Mutating a minibinder against galactoside O-acetyltransferase

The starting design is a 69-residue minibinder that lies against a bacterial galactoside O-acetyltransferase, pairing its third, fourth and fifth strands with the target's backbone. All structures and outcomes here are model predictions, untested by experiment.

Target sequence: MGGLYMHACKGEIKIGNNLKLNTNIIIGASSGEIIIGDDVLIGSNVVLRAADHIFSQRDKLIQLQGHRSGKIVIENDVWIGSNCVITKGVRIGKGAVIAAGAVVTKDVSAFSLVAGVPAKKISER

Starting binder: SPSTVDVAVESEDNGRPRTSRFRATAHNGMLTIDPLGEPLRLPSDDSLRIDVDGNDREVRVYRNGRLIQ

Predicted complex (target, then binder):
């Protein structure tokens, strides 16, 4: 029960070969771009969100302020653990591993293992 | 046994027809997405939901809330 939900909403989503997913994956571009390469493995309950609500105007409801978007790139042979969030503007390099429960807000270099909230590099493969 | 569906999503790119084709396979609690040709491209304002029942017996695909597979 459950699976994949993708929504490009004024943006674009591109997916390469052999994407393997567990359950409850959300890929939301929202005026941004999400590019997933080949042989990517994604654990359960992962959210990729290529945009944030703008909230800087205190005299407008947040829901009326629109979005600021960016590009998410997941390079080949990346493993994203369960319960992770990847935010706008992040590039995850080839062969990187995102530990379960991480919130990734900055680029991850190739073959790195990152963990935590916010995610930080903890080792290399 | 795996459950597999082939899906076509028809849209326009700058007024020209475009078809994105992919294969969705449910096996051992995992969903595999494989483009059939060009990378899968979901165009602006489309949504795609791919549901797998808990026993990997059926894959259902919804585009913009409507069942298409």

The binder's third strand runs along target Asn18 to Leu21, its fourth along target Ile13 to Ile15, and its fifth along target Leu4 to Met6. Each round mutates the binder and is compared with the working design, the best so far.

Round 1 puts methionine in place of Leu42, which packs on target Met6 and Ile13, and arginine in place of Ile50, which packs on target Leu4. The variant ranks far worse. No reliable binding pose emerges, perhaps because a charge lands on a nonpolar patch.

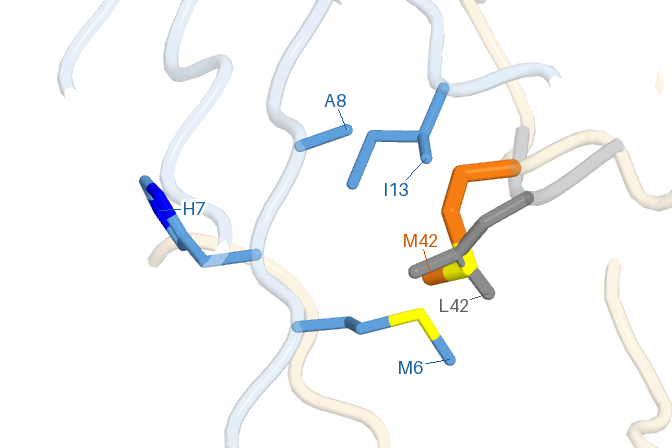
Methionine in place of Leu42 near target Met6 and Ile13, with the old side chain gray, the new one orange and target residues blue. Only one of the repeated predictions is pictured each time, with dashes for its possible hydrogen bonds; the text counts only contacts that most of the models share.

Round 2 tries phenylalanine in place of Leu31, serine in place of Arg41 and isoleucine in place of Ser44, which touch target Leu21, Glu12 and Lys10 respectively. Predicted affinity is much lower. Phe31 gains packing on target Gly3 and Leu4, but Ser41 trades a salt bridge to target Glu12 for a hydrogen bond, a possible cost.

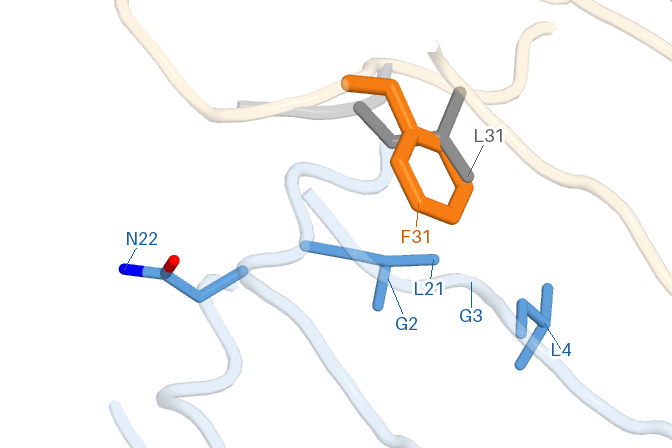
Phenylalanine in place of Leu31, near target Gly3, Leu4 and Leu21.

Round 3 brings glutamate in place of Leu31, lysine in place of Pro35 and alanine in place of Ser44, which rest on target Leu21, Gly16 and Lys10. The set is computed to be strongly unfavorable. Glu31 keeps only its backbone hydrogen bond and Lys35 merely grazes the target, so lost packing may be responsible.

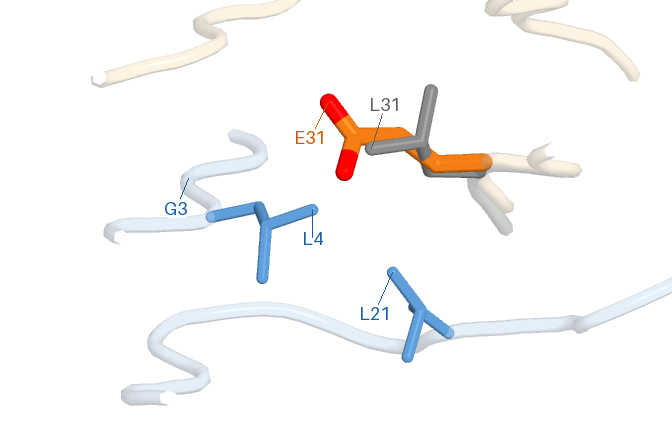
Glutamate in place of Leu31, near target Leu4 and Leu21.

Round 4 has methionine in place of Leu40, which packs on target Ile15, with leucine in place of both Pro39 and Val52, which scarcely reach the target. It ranks worse. Met40 adds packing on target Met6 and both leucines stay peripheral, leaving the decline unexplained.

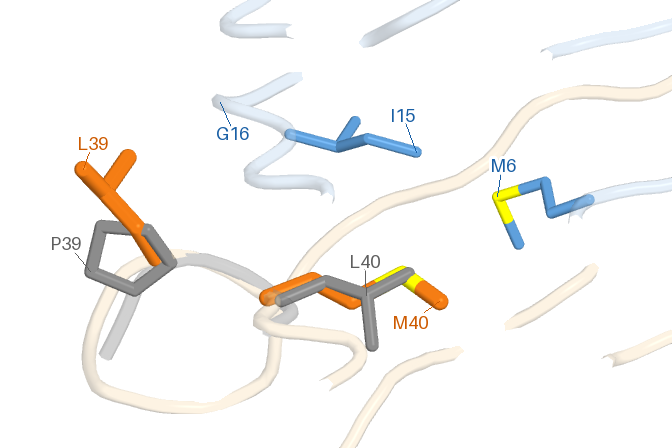
Methionine in place of Leu40 and leucine in place of Pro39, near target Met6, Ile15 and Gly16.

Round 5 puts arginine in place of Ile33, which packs on target Leu4 and Leu19, and phenylalanine in place of Leu42, against target Met6 and Ile13. Predicted affinity falls sharply. Phe42 keeps its contacts, while Arg33 hydrogen-bonds to the backbone of target Ile15 and Gly16, probably a poor trade for nonpolar packing.

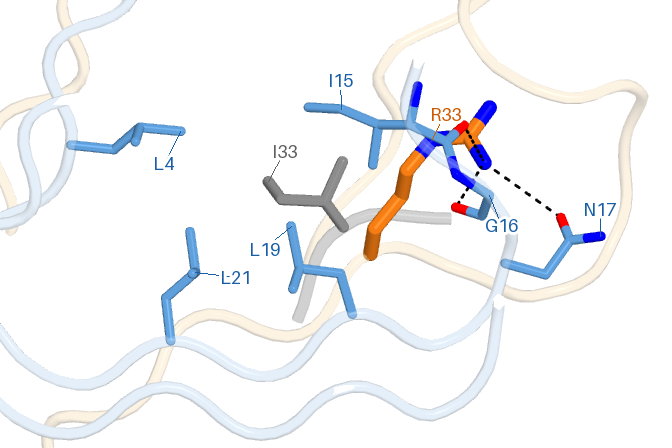
Arginine in place of Ile33, near target Leu4, Ile15, Gly16 and Leu19.

Round 6 introduces serine in place of Met30, which lies across target Lys20 to Asn22, aspartate in place of Ser44, beside target Lys10, and serine in place of Ile50, on target Leu4. The result ranks far worse. Asp44 gains a hydrogen bond to target Lys10, but both new serines appear too small to preserve the packing.

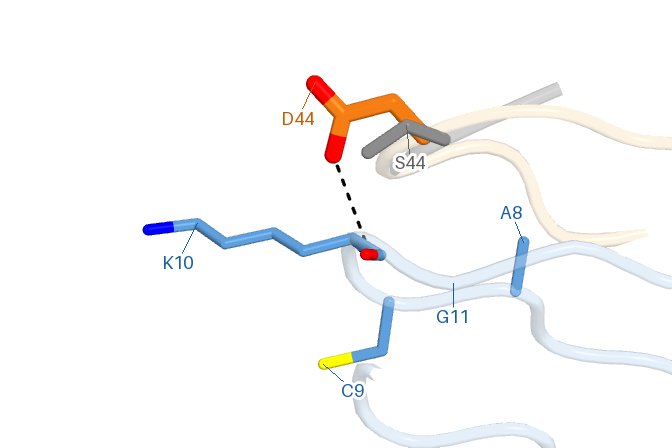
Aspartate in place of Ser44, near target Cys9 and Lys10.

In round 7, lysine in place of Leu40 and threonine in place of Ile50 alter the residues covering target Ile15 and Leu4. The pair is computed to be highly unfavorable. The binder finds no dependable pose, plausibly because both sites become more polar.

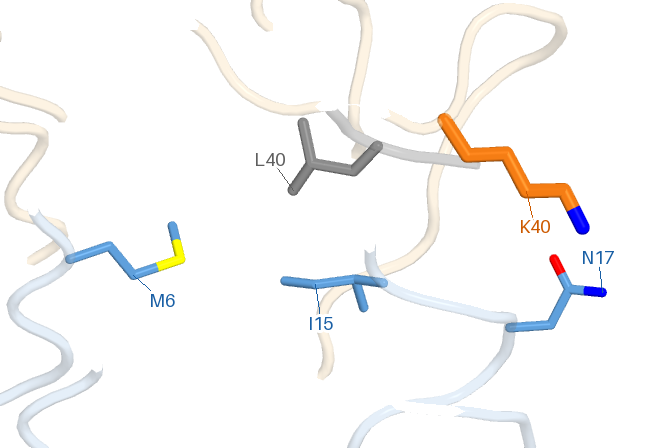
Lysine in place of Leu40, near target Met6 and Ile15.

Round 8 combines glutamine in place of Leu40, on target Ile15, tryptophan in place of Asp45, barely in contact, and leucine in place of Ser47, on target Tyr5 and His7. Predicted affinity is far lower. Trp45 reaches target Cys9 and Leu47 keeps Tyr5, but Gln40 loses both packing and backbone pairing with target Ile15, likely weakening the fourth strand's hold.

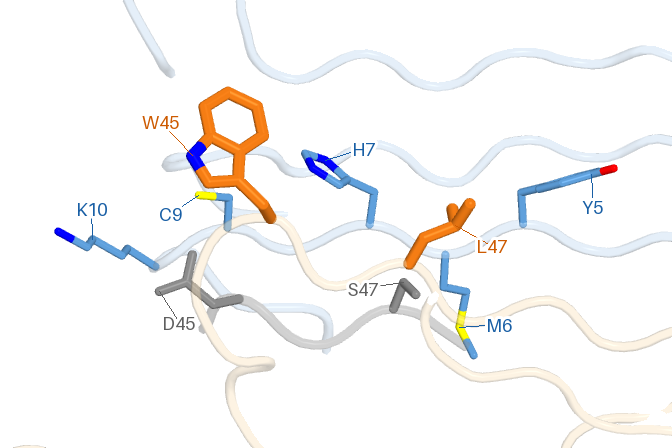
Leucine in place of Ser47 and tryptophan in place of Asp45, near target Tyr5 and Cys9.

Round 9 puts valine in place of Pro43 and glutamate in place of Asp45, loop residues that only brush the target around Ala8. The variant ranks better and becomes the working design. Val43 packs on target Glu12, Glu45 packs on target Lys10, and binder Ser44 gains backbone hydrogen bonds to target Cys9 and Lys10. Removing proline may free the loop, and the longer acid may suit the lysine, but neither is tested alone.

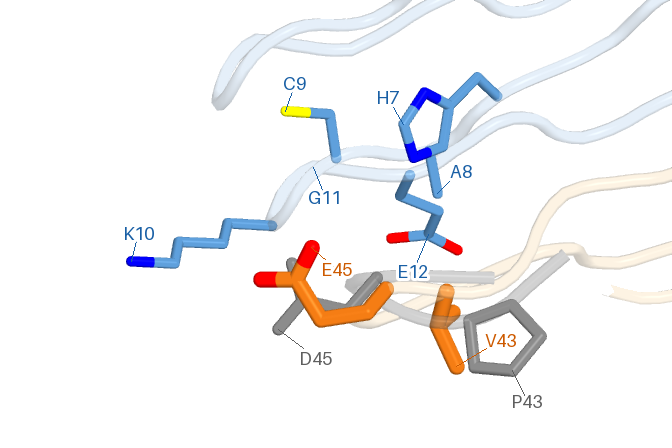
Glutamate in place of Asp45 and valine in place of Pro43, near target Lys10 and Glu12.

Round 10 tries valine in place of Pro35, on target Gly16, isoleucine in place of Ser44, bonded to the backbone of target Cys9 to Gly11, and glutamine in place of Ile50, on target Leu4. It ranks much worse. The pose is uncertain, and a polar residue at position 50 is again one suspect.

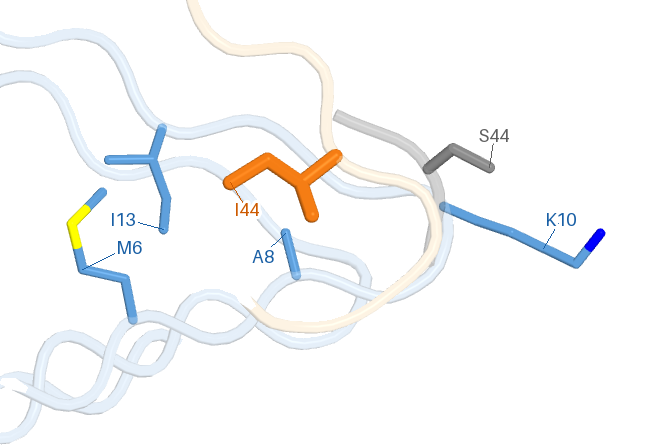
Isoleucine in place of Ser44, near target Ala8 and Lys10.

Round 11 brings glutamate in place of Leu31, on target Leu21, phenylalanine in place of Leu40, on target Ile15, and glutamate in place of Asp53, which has no steady contact. The set is computed to be favorable, and all three mutations join the working design. Phe40 spans target Met6 and Ile15, Glu31 retains only backbone pairing, and Glu53 grazes target Met1. The ring may fill the nonpolar patch better, though credit cannot be assigned. Evidently the Glu31 seen in round 3 can be tolerated.

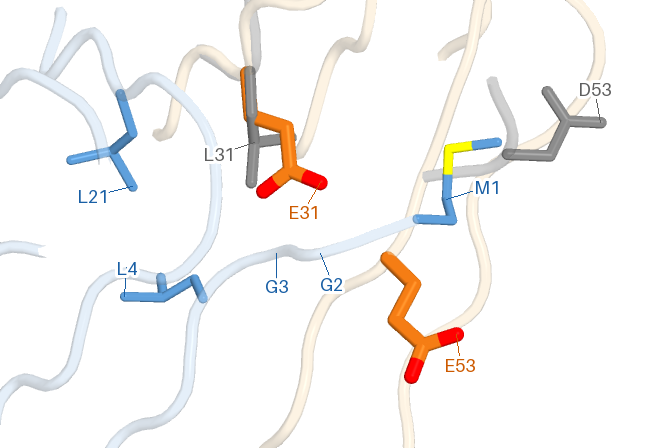
Glutamate in place of both Leu31 and Asp53, near target Met1 and Leu21.

Round 12 has isoleucine in place of Met30, across target Lys20 to Asn22, alanine in place of Pro35, on target Gly16 and Asn17, and serine in place of Val43, now only skimming target Gly11. Predicted affinity drops steeply. Ile30 reaches only target Lys20 and Ala35 only Gly16, suggesting that reduced coverage matters.

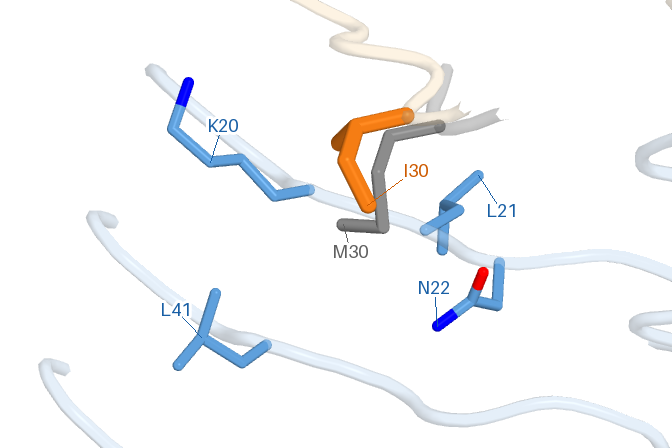
Isoleucine in place of Met30, near target Lys20, Leu21 and Asn22.

Round 13 restores leucine in place of Phe40, which covers target Met6 and Ile15, and adds aspartate in place of Ser44, backbone-bonded to target Lys10. This ranks far worse. The pose shifts, Leu40 misses target Met6 and Asp44 loses the backbone bond, so either mutation could be responsible.

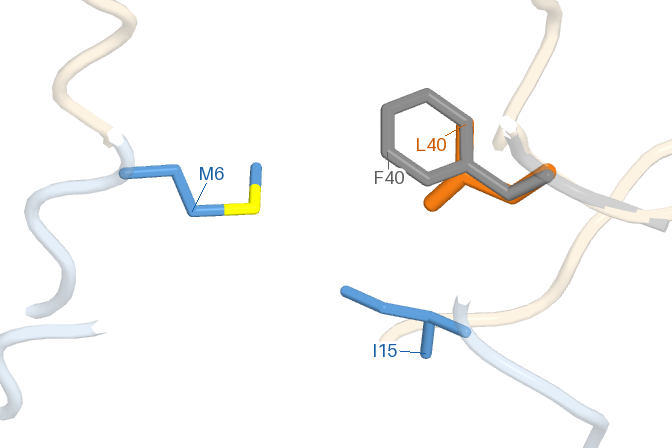
Leucine in place of Phe40, near target Met6 and Ile15.

Round 14 uses isoleucine in place of Asp34, hydrogen-bonded to the backbone of target Asn18, with tyrosine in place of Val43 and aspartate in place of Glu53, both marginal contacts. The combination is computed to be very unfavorable. Tyr43 packs on target Glu12 and Asp53 loses touch, while Ile34 cannot make the side-chain hydrogen bond, a plausible penalty.

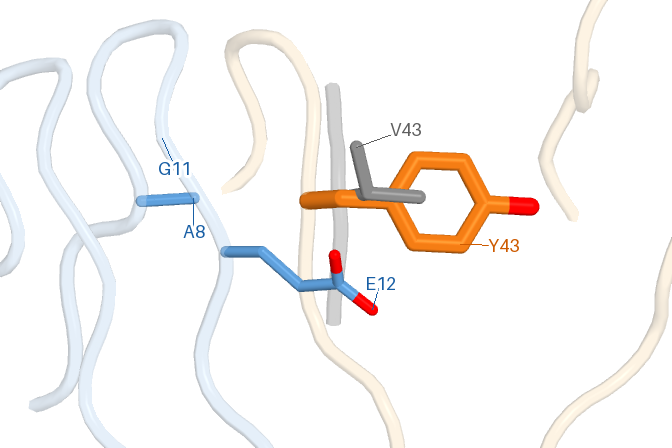
Tyrosine in place of Val43, near target Gly11 and Glu12.

Round 15 pairs asparagine in place of Ser20, which has no steady target contact, with aspartate in place of Ser44, bonded to target Lys10. Predicted affinity is much lower. Asn20 stays out of contact and Asp44 actually gains backbone bonds, though binder Ile33 comes off target Leu4. The contacts offer no clear explanation.

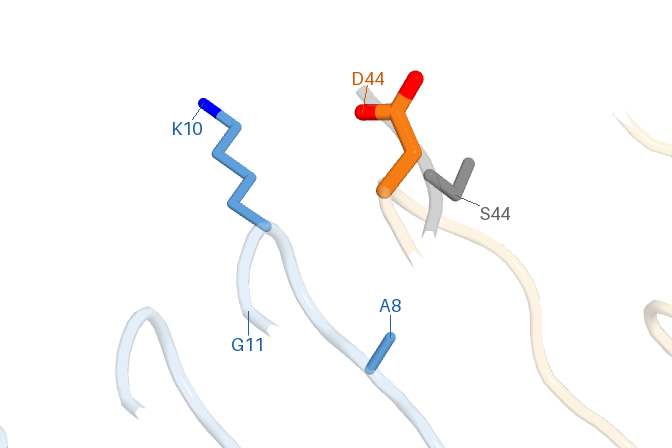
Aspartate in place of Ser44, near target Ala8, Lys10 and Gly11.

Round 16 again has aspartate in place of Ser44, beside target Lys10, with glutamine in place of His27, off the interface, and serine in place of Glu53, grazing target Met1. The variant ranks far worse. Asp44 bonds to target Cys9 and Lys10, but binder Glu45 and Ser47 lose hydrogen bonds, hinting that aspartate disturbs the loop.

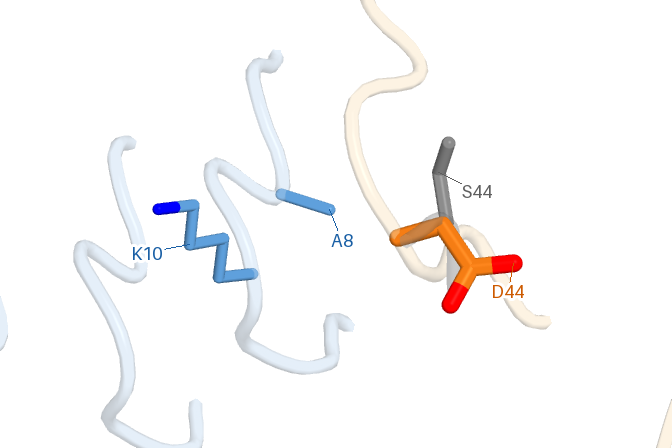
Aspartate in place of Ser44, near target Ala8 and Lys10.

Round 17 puts alanine in place of Met30, across target Lys20 to Asn22, and tyrosine in place of Phe40, on target Met6 and Ile15. These are computed to be strongly unfavorable. No convincing pose forms, possibly because alanine removes packing or the hydroxyl meets a nonpolar surface.

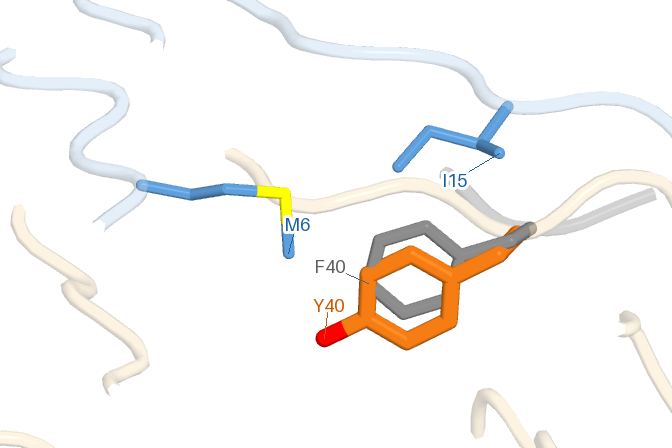
Tyrosine in place of Phe40, near target Met6 and Ile15.

Round 18 combines valine in place of Met30 and leucine in place of Phe40, at those same sites, with aspartate in place of Ser44, by target Lys10. Predicted affinity is far lower. Asp44 keeps its backbone bond, but Val30 reaches only target Lys20 and Leu40 only Ile15, so thinner packing probably contributes.

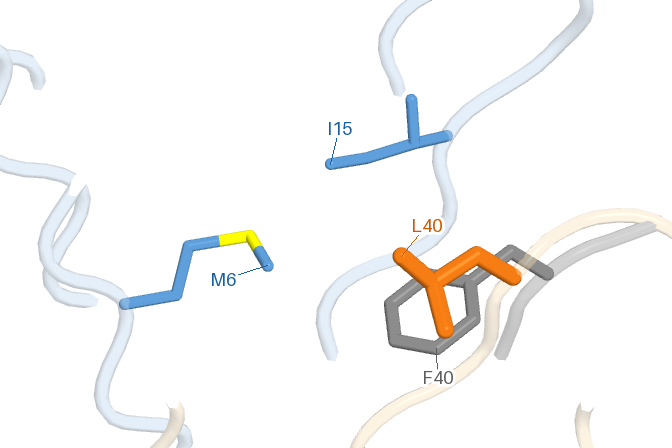
Leucine in place of Phe40, near target Met6 and Ile15.

Round 19 has valine in place of Met30, across target Lys20 to Asn22, and leucine in place of Arg41, which salt-bridges target Glu12 but sits near positively charged target Lys14. It ranks much worse. Val30 again covers less, and Leu41 keeps the packing without the salt bridge, losses that apparently outweigh any relief from repulsion.

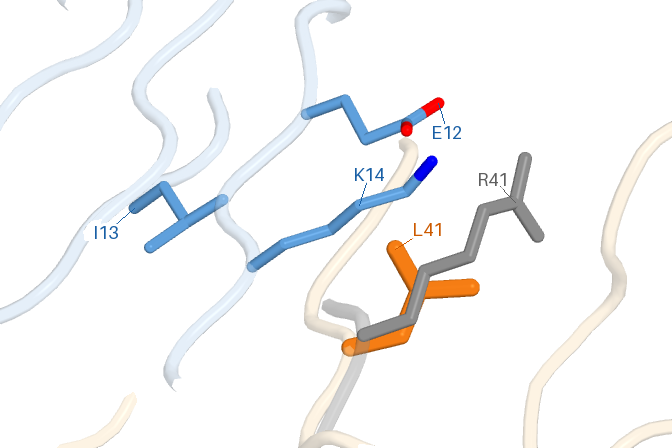
Leucine in place of Arg41, near target Glu12 and Lys14.

The best design is the one from round 11, which carries Glu31, Phe40, Val43, Glu45 and Glu53 and ranks far better than the start.

Final binder: SPSTVDVAVESEDNGRPRTSRFRATAHNGMETIDPLGEPFRLVSEDSLRIDVEGNDREVRVYRNGRLIQ

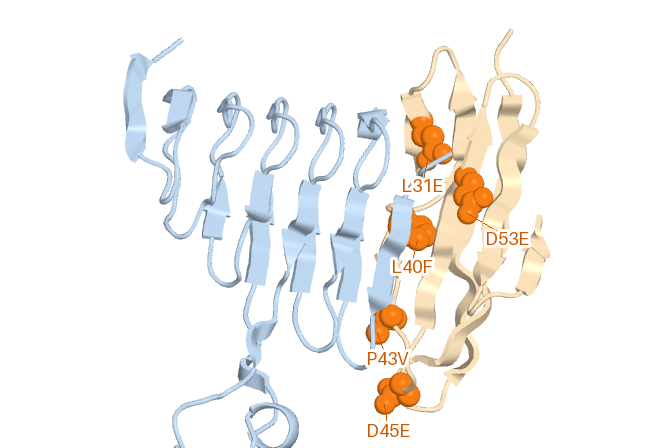
The final complex, with the target pale blue, the binder pale orange and side chains that differ from the start as orange spheres.

Its interface is confidently predicted, and its fifth strand has slid by two residues: Ile50 now pairs with and packs on target Met6, while Val52 takes over target Leu4.

Since every round combines mutations, single-position lessons are inferences. The predictions favor backbone pairing along three binder strands, supported by nonpolar side chains: Ile33 on target Leu4 and Leu19, Phe40 on target Met6 and Ile15, Leu42 on target Ile13, and Ile50 and Val52 in the fifth strand. Around these, they favor a long Met30 across target Lys20 to Asn22, Asp34 bonded to target Asn18, Pro35 on target Gly16, and Arg41 opposite target Glu12. Near target Lys10, they prefer a loop of Val43, Ser44 and Glu45. They argue against polar or charged residues at binder positions 33, 40 and 50, shortening Met30, removing the salt bridge, and replacing Ser44, particularly with aspartate.